The target was a recombinase family protein from Nocardia, or possibly one domain of it. Its binding site consisted of an exposed β-strand with adjoining helices and loops, and the binder was a 94-residue minibinder. All structures and effects on binding were computational estimates, untested by experiment.

Target sequence: MIMLTIPAAIGYVRSDISGLRQQWDEIQIRSVARRLGYTLAKTIVSGPYTENPVQRLIDTVQTREAEAVIVPSADHFDGEVPTELVAVADVITVSPEQTYARWIIPPDAPADMGSR

Starting binder sequence: GYLAMSFKYIVVSVEQALKRRKVAEEVFEKYAKKYNLKIYPVRASPNSIAYAVERNGKPFPGIWRIFAVNVKDEEEIRKIYEEVAEEVVKEVRQ

In the starting model, the binder's first strand paired with the target strand spanning Q98 to W103. Changes always refer to the binder, and each trial was compared with the parent sequence, the best design up to that point.

Trial 1 introduced I10P/I66V/A68K. I10, in the first strand, formed a backbone hydrogen bond with target A101 and lay against W103. In the loops, A68 bonded to the target's I104 backbone, while I66 had no persistent contact. Relative to the parent sequence, the variant was predicted to bind worse. It could not be placed reliably. Proline lacks an amide hydrogen and may have disrupted strand pairing, although its effect was not isolated.

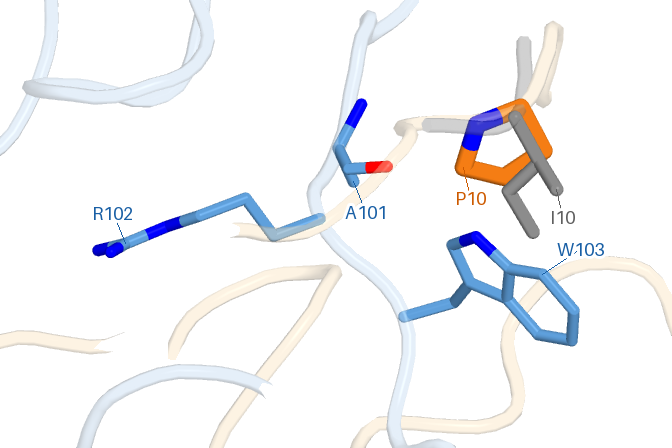
I10P near target A101, R102 and W103, with the variant overlaid on the earlier design's pose (old side chain gray, new orange, target residues blue). In every panel, a dashed line is a polar contact in that particular model; only those that persist from model to model count as bonds in the text.

Trial 2 made L18I/N47A. L18, in the first helix, grazed target L36, and loop residue N47 hydrogen-bonded to target D90 and T99. Once these changes were introduced, the modeled interaction weakened. No dependable pose emerged. Alanine cannot make asparagine's side-chain hydrogen bonds, which offered one plausible explanation.

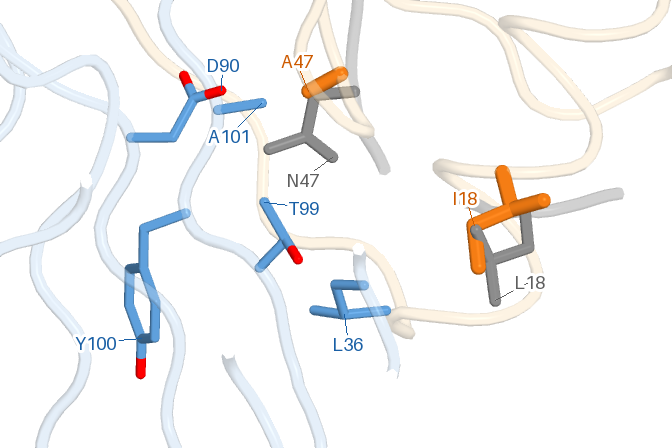
N47A and L18I with target L36, D90, T99, Y100 and A101.

Trial 3 combined I10H/F67E/N70Y. I10 and loop residue N70 both touched target W103, while the binder's F67 rested against target R102 and I104. The combination was predicted to reduce affinity. Its placement was uncertain, and replacing two hydrophobic side chains with polar ones may have cost packing along this stretch.

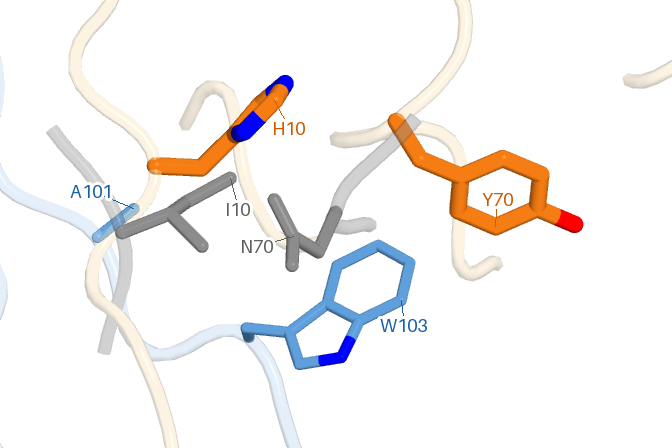
I10H and N70Y beside target A101 and W103.

Trial 4 tested V12I/R65L/E91D. V12 paired with the target's T99 backbone, and R65, in the fourth strand, formed a salt bridge with target E67 while lying near the like-charged R102. E91, in the second helix, had no lasting contact. The changes left predicted binding about the same. The pose shifted, I12 kept the backbone bond, and neither L65 nor D91 engaged the target. The salt bridge therefore seemed dispensable here, perhaps because the repulsion disappeared with it.

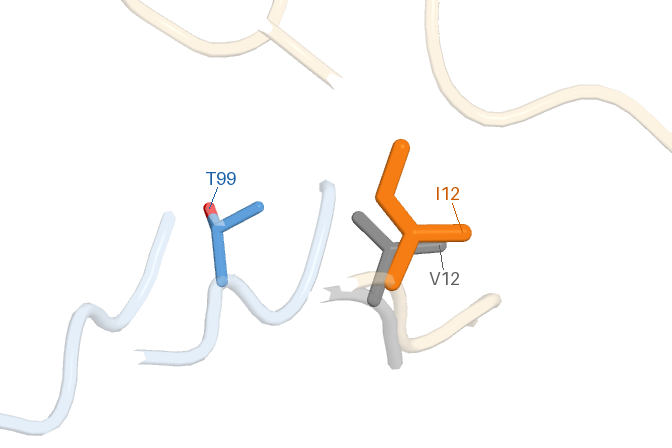
V12I next to target T99.

Trial 5 introduced V11Y/Y40N/N47R. V11, in the first strand, lay against target Q98 and Y100, and N47 bonded to target D90 and T99. Y40, in the second strand, had no regular contact. Compared with the parent sequence, the variant was expected to bind less well. Modeling gave no trustworthy complex. Arginine could in principle pair with D90, but it or the tyrosine may have been too large for the space available.

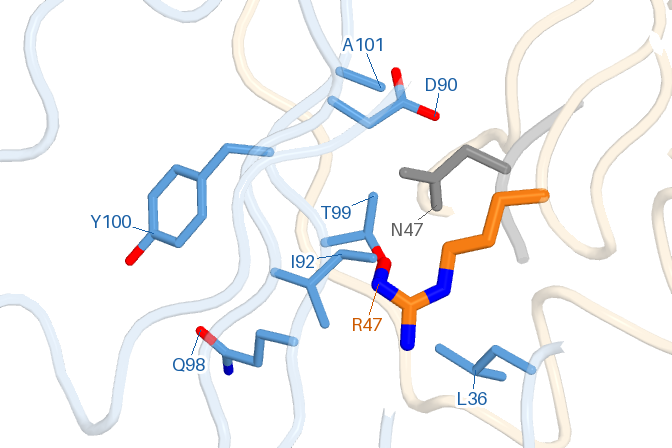
N47R among target L36, D90, I92 and Q98 to A101.

Trial 6 made L18W/R65D, replacing a marginal contact with target L36 and the salt bridge with target E67. With these changes, the predicted interaction weakened. The binding mode was unresolved. Since leucine had been tolerated at position 65, repulsion between aspartate and E67, or the bulk of tryptophan, seemed a likelier cause than loss of the bridge alone.

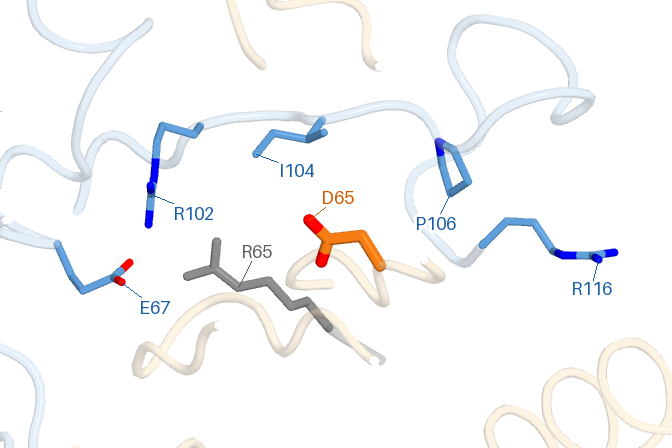
R65D with target E67, R102, I104, P106 and R116.

Trial 7 combined V12I/P61S. V12 bonded to the target's T99 backbone, and P61, in the fourth strand, made no consistent contact. The pair was predicted to enhance affinity and was carried into the parent sequence. I12 retained the bond, S61 gained no stable partner, and some packing on target W103, P7 and L36 was lost, so the contacts did not explain the gain. Replacing proline may have regularized the strand, but neither change was tested alone.

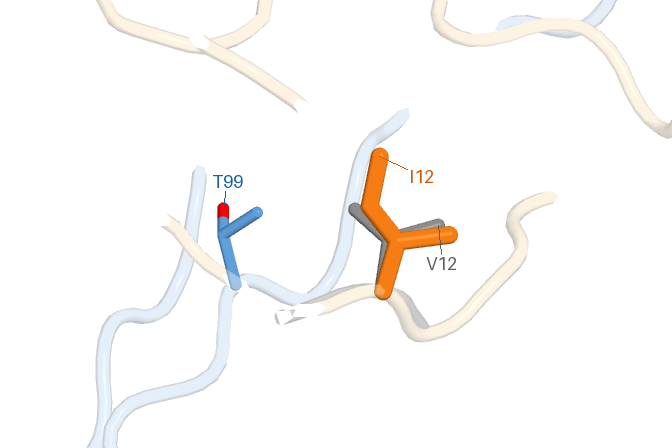
V12I alongside target T99.

Trial 8 tested F7I/N70S, both in loops. In the new parent sequence, F7 touched target T83, R102 and W103, while N70 had no persistent partner. The changes made the binder neither stronger nor weaker in the predictions. I7 contacted target A87 instead, S70 stayed unengaged, and binder S45 lost its hydrogen bond to target D90. An aromatic ring was apparently not required at position 7.

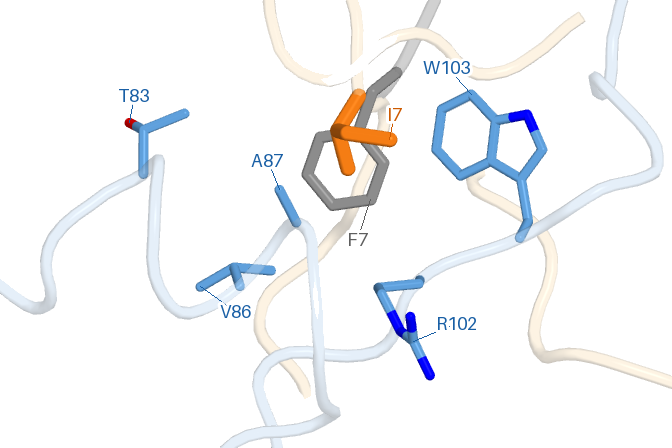
F7I near target T83, V86, A87, R102 and W103.

Trial 9 introduced F67N/A68V. The binder's F67 lay against target R102, W103 and I104, and A68 brushed target A101 to W103. Relative to the parent sequence, predicted binding was worse. No reliable pose was found. Either the lost ring or a β-branched residue in this loop could have been responsible.

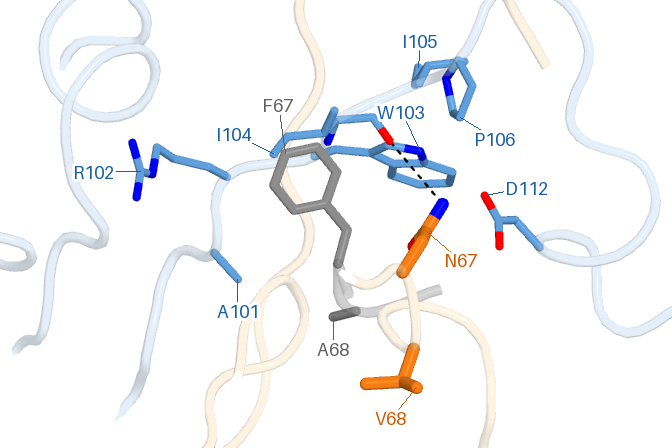
F67N and A68V with target A101 to P106 and D112.

Trial 10 made V14I/R43N/F67N. V14, in the first helix, touched target L36, E97 and Q98 and bonded to the E97 backbone. R43, in the second strand, only skimmed target E67, and F67 covered target R102 to I104. Once the changes were made, the modeled interaction strengthened greatly, and the variant became the parent sequence. In a shifted pose, I14 kept the valine's contacts and also reached target I92, N43 met target P7 and G37, and N67 hydrogen-bonded to the target's I104 backbone. Binder S6 gained a backbone bond with target I105. Fuller hydrophobic packing and added backbone bonds may both have contributed. The presence of F67N here also cast suspicion on A68V in trial 9.

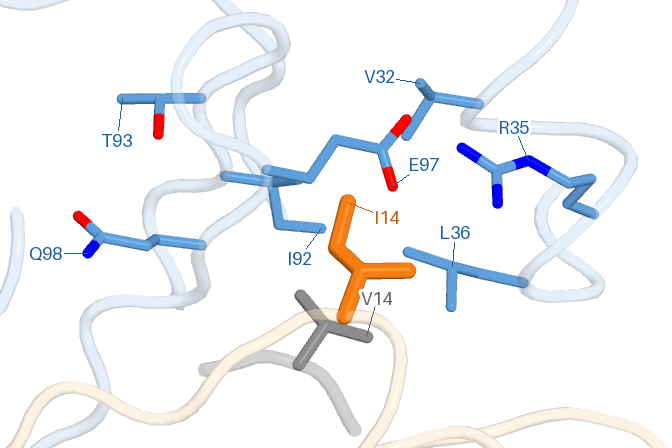
V14I among target V32, R35, L36, I92, T93, E97 and Q98.

Trial 11 combined the loop changes F7V/P46Y/V69L. F7 contacted target T83, A87, R102 and I104, P46 touched target T99, and V69 touched target A101 and W103. The set was predicted to lower affinity. V7 retained only T83 and A87, Y46 grazed A101, and L69 kept its partners. Despite new contacts elsewhere, the bonds to the target's I104 and I105 backbone vanished, suggesting that this end of the interface had loosened.

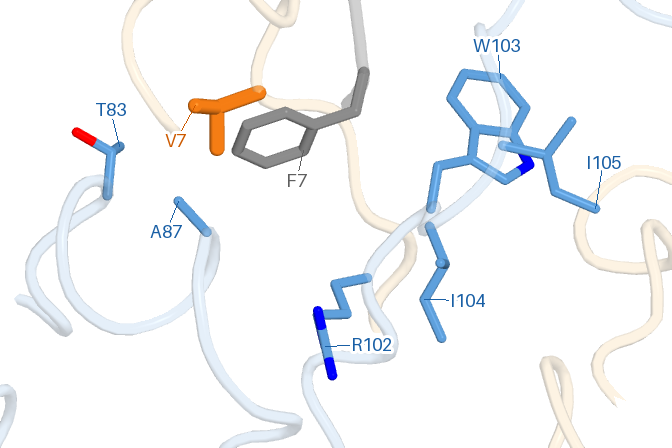
F7V near target T83, A87 and R102 to I105.

Trial 12 tested M5L/I10R/R65Q. Loop residue M5 lightly touched target I104, I10 paired with target A101 and lay against W103, and R65 bridged to target E67. The changes rendered the binder far weaker in the predictions. It had no dependable placement. A charge within the paired strand was a plausible cause, though the other changes could not be excluded.

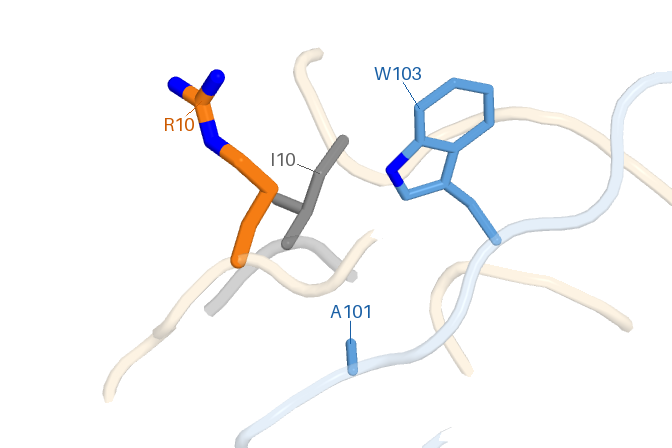
I10R beside target A101 and W103.

Trial 13 introduced A17I/I63M. A17, in the first helix, had no lasting contact, and I63, in the fourth strand, grazed target P7 and E67. The variant was predicted to bind better than the parent sequence and replaced it. I17 lightly touched target L36 and T99, and M63 settled against E67, although backbone bonds to target I105 and L36 were lost. The longer nonpolar side chains may have filled gaps at the interface.

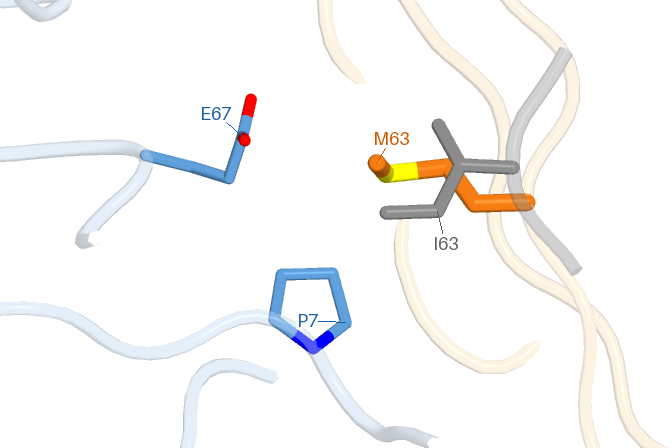
I63M with target P7 and E67.

Trial 14 made I10Y/S48L. I10 still engaged target A101 and W103, and S48, in the third strand, brushed target E67. With these changes, the modeled interaction remained about as strong. The pose shifted, Y10 preserved both contacts, and L48 lay against E67 while M63 lost it, possibly an even exchange. Position 10 evidently had room for a large ring.

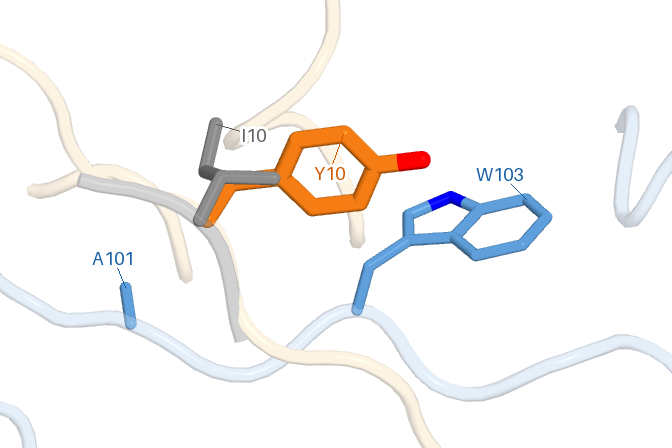
I10Y against target A101 and W103.

Trial 15 combined V11L/I12A/A50S. V11 touched target Q98 and Y100, I12 both bonded to and rested on target T99, and A50, in the third strand, touched target P7. The combination was predicted to reduce affinity sharply. L11 lost Q98, A12 kept only the backbone bond, and S50 still met P7. Removing adjacent β-branched residues probably cost both packing and strand stability.

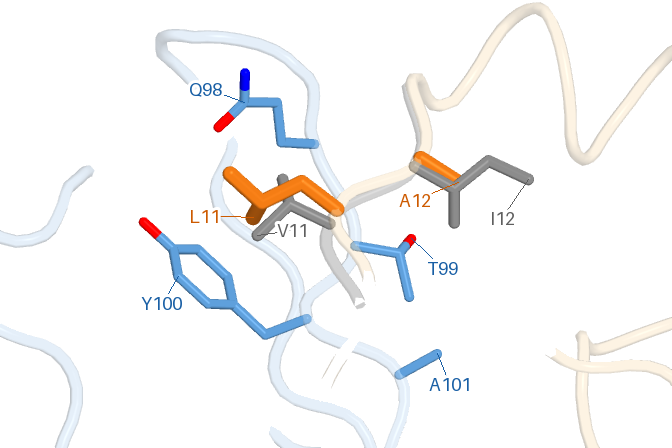
V11L and I12A along target Q98 to A101.

Trial 16 tested I17Q/L18R in the first helix. I17 skimmed target L36 and T99, and L18 lay against L36. The changes made the binder less potent in the predictions. Q17 touched L36 and hydrogen-bonded to T99, but R18 lost L36 and approached target R35. Charge repulsion and reduced hydrophobic cover may have outweighed the new bond.

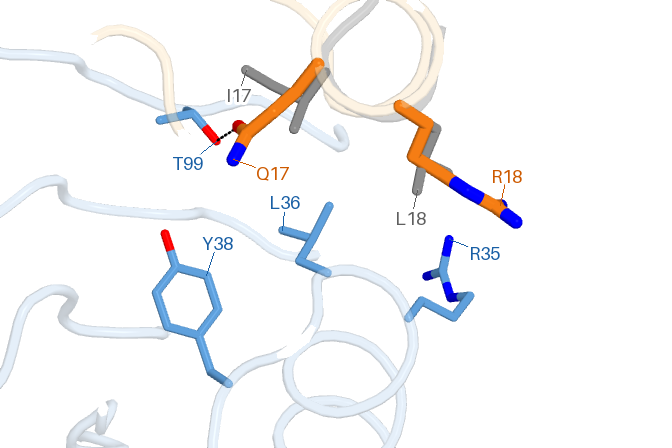
I17Q and L18R near target R35, L36, Y38 and T99.

Trial 17 introduced M5K/V69A. M5 had no regular partner, whereas V69 contacted target A101, R102 and W103. Relative to the parent sequence, predicted binding was essentially unchanged. K5 touched target I104, A69 retained only W103, and binder S6 regained its backbone bond with target I105. Small gains and losses may have canceled.

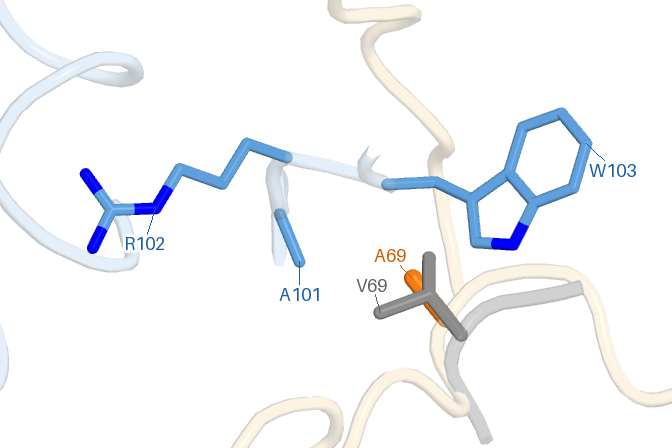
V69A beside target A101, R102 and W103.

Trial 18 made M5K/I10Y, replacing the unengaged M5 and the strand residue that met target A101 and W103. With both in place, the modeled interaction stayed about the same. K5 found no stable partner, and Y10 kept the A101 bond but no longer rested on W103. Backbone pairing thus seemed more important at position 10 than that side-chain contact.

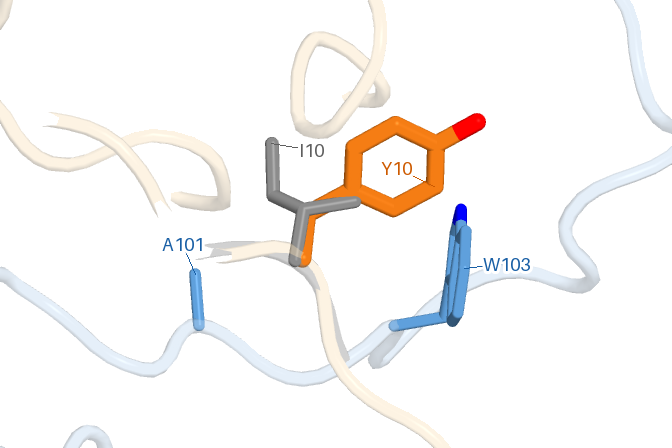
I10Y with target A101 and W103.

The best design was that of trial 13, carrying V12I/V14I/A17I/R43N/P61S/I63M/F67N. It was predicted to bind far better than the starting design, with a confidently modeled interface.

Final binder sequence: GYLAMSFKYIVISIEQILKRRKVAEEVFEKYAKKYNLKIYPVNASPNSIAYAVERNGKPFSGMWRINAVNVKDEEEIRKIYEEVAEEVVKEVRQ

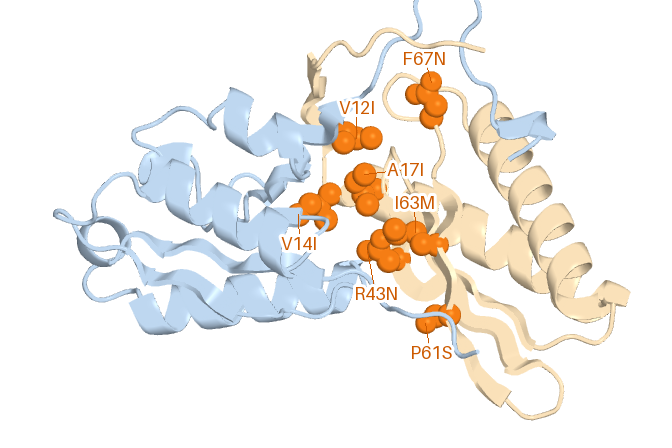
The final complex, with the target in pale blue, the binder in pale orange and side chains differing from the start as orange spheres.

Overall, the predictions favored a binder whose residues 8 to 14 formed backbone bonds with target W103, A101, T99 and E97. The preferred side chains were valine at 11 against target Q98 and Y100, isoleucine at 12 against T99, and isoleucine or tyrosine at 10. The patch around target L36 and I92 suited aliphatic residues at binder positions 14, 17 and 18. Beyond these, the favored design used asparagine at 43 near target P7 and G37, asparagine at 47 to bond with D90, and methionine at 63 and arginine at 65 against target E67. Asparagine at binder position 67 could reach the target's I104 backbone, though that bond was absent from the final model.

The predictions disfavored variants with proline, histidine or arginine at 10, larger residues at 11, alanine at 12, or replacements of N47 or A68. They also argued against a positive charge at 18 near target R35 and a negative charge at 65 near target E67. Because every trial combined several changes, these preferences for individual positions remained inferences.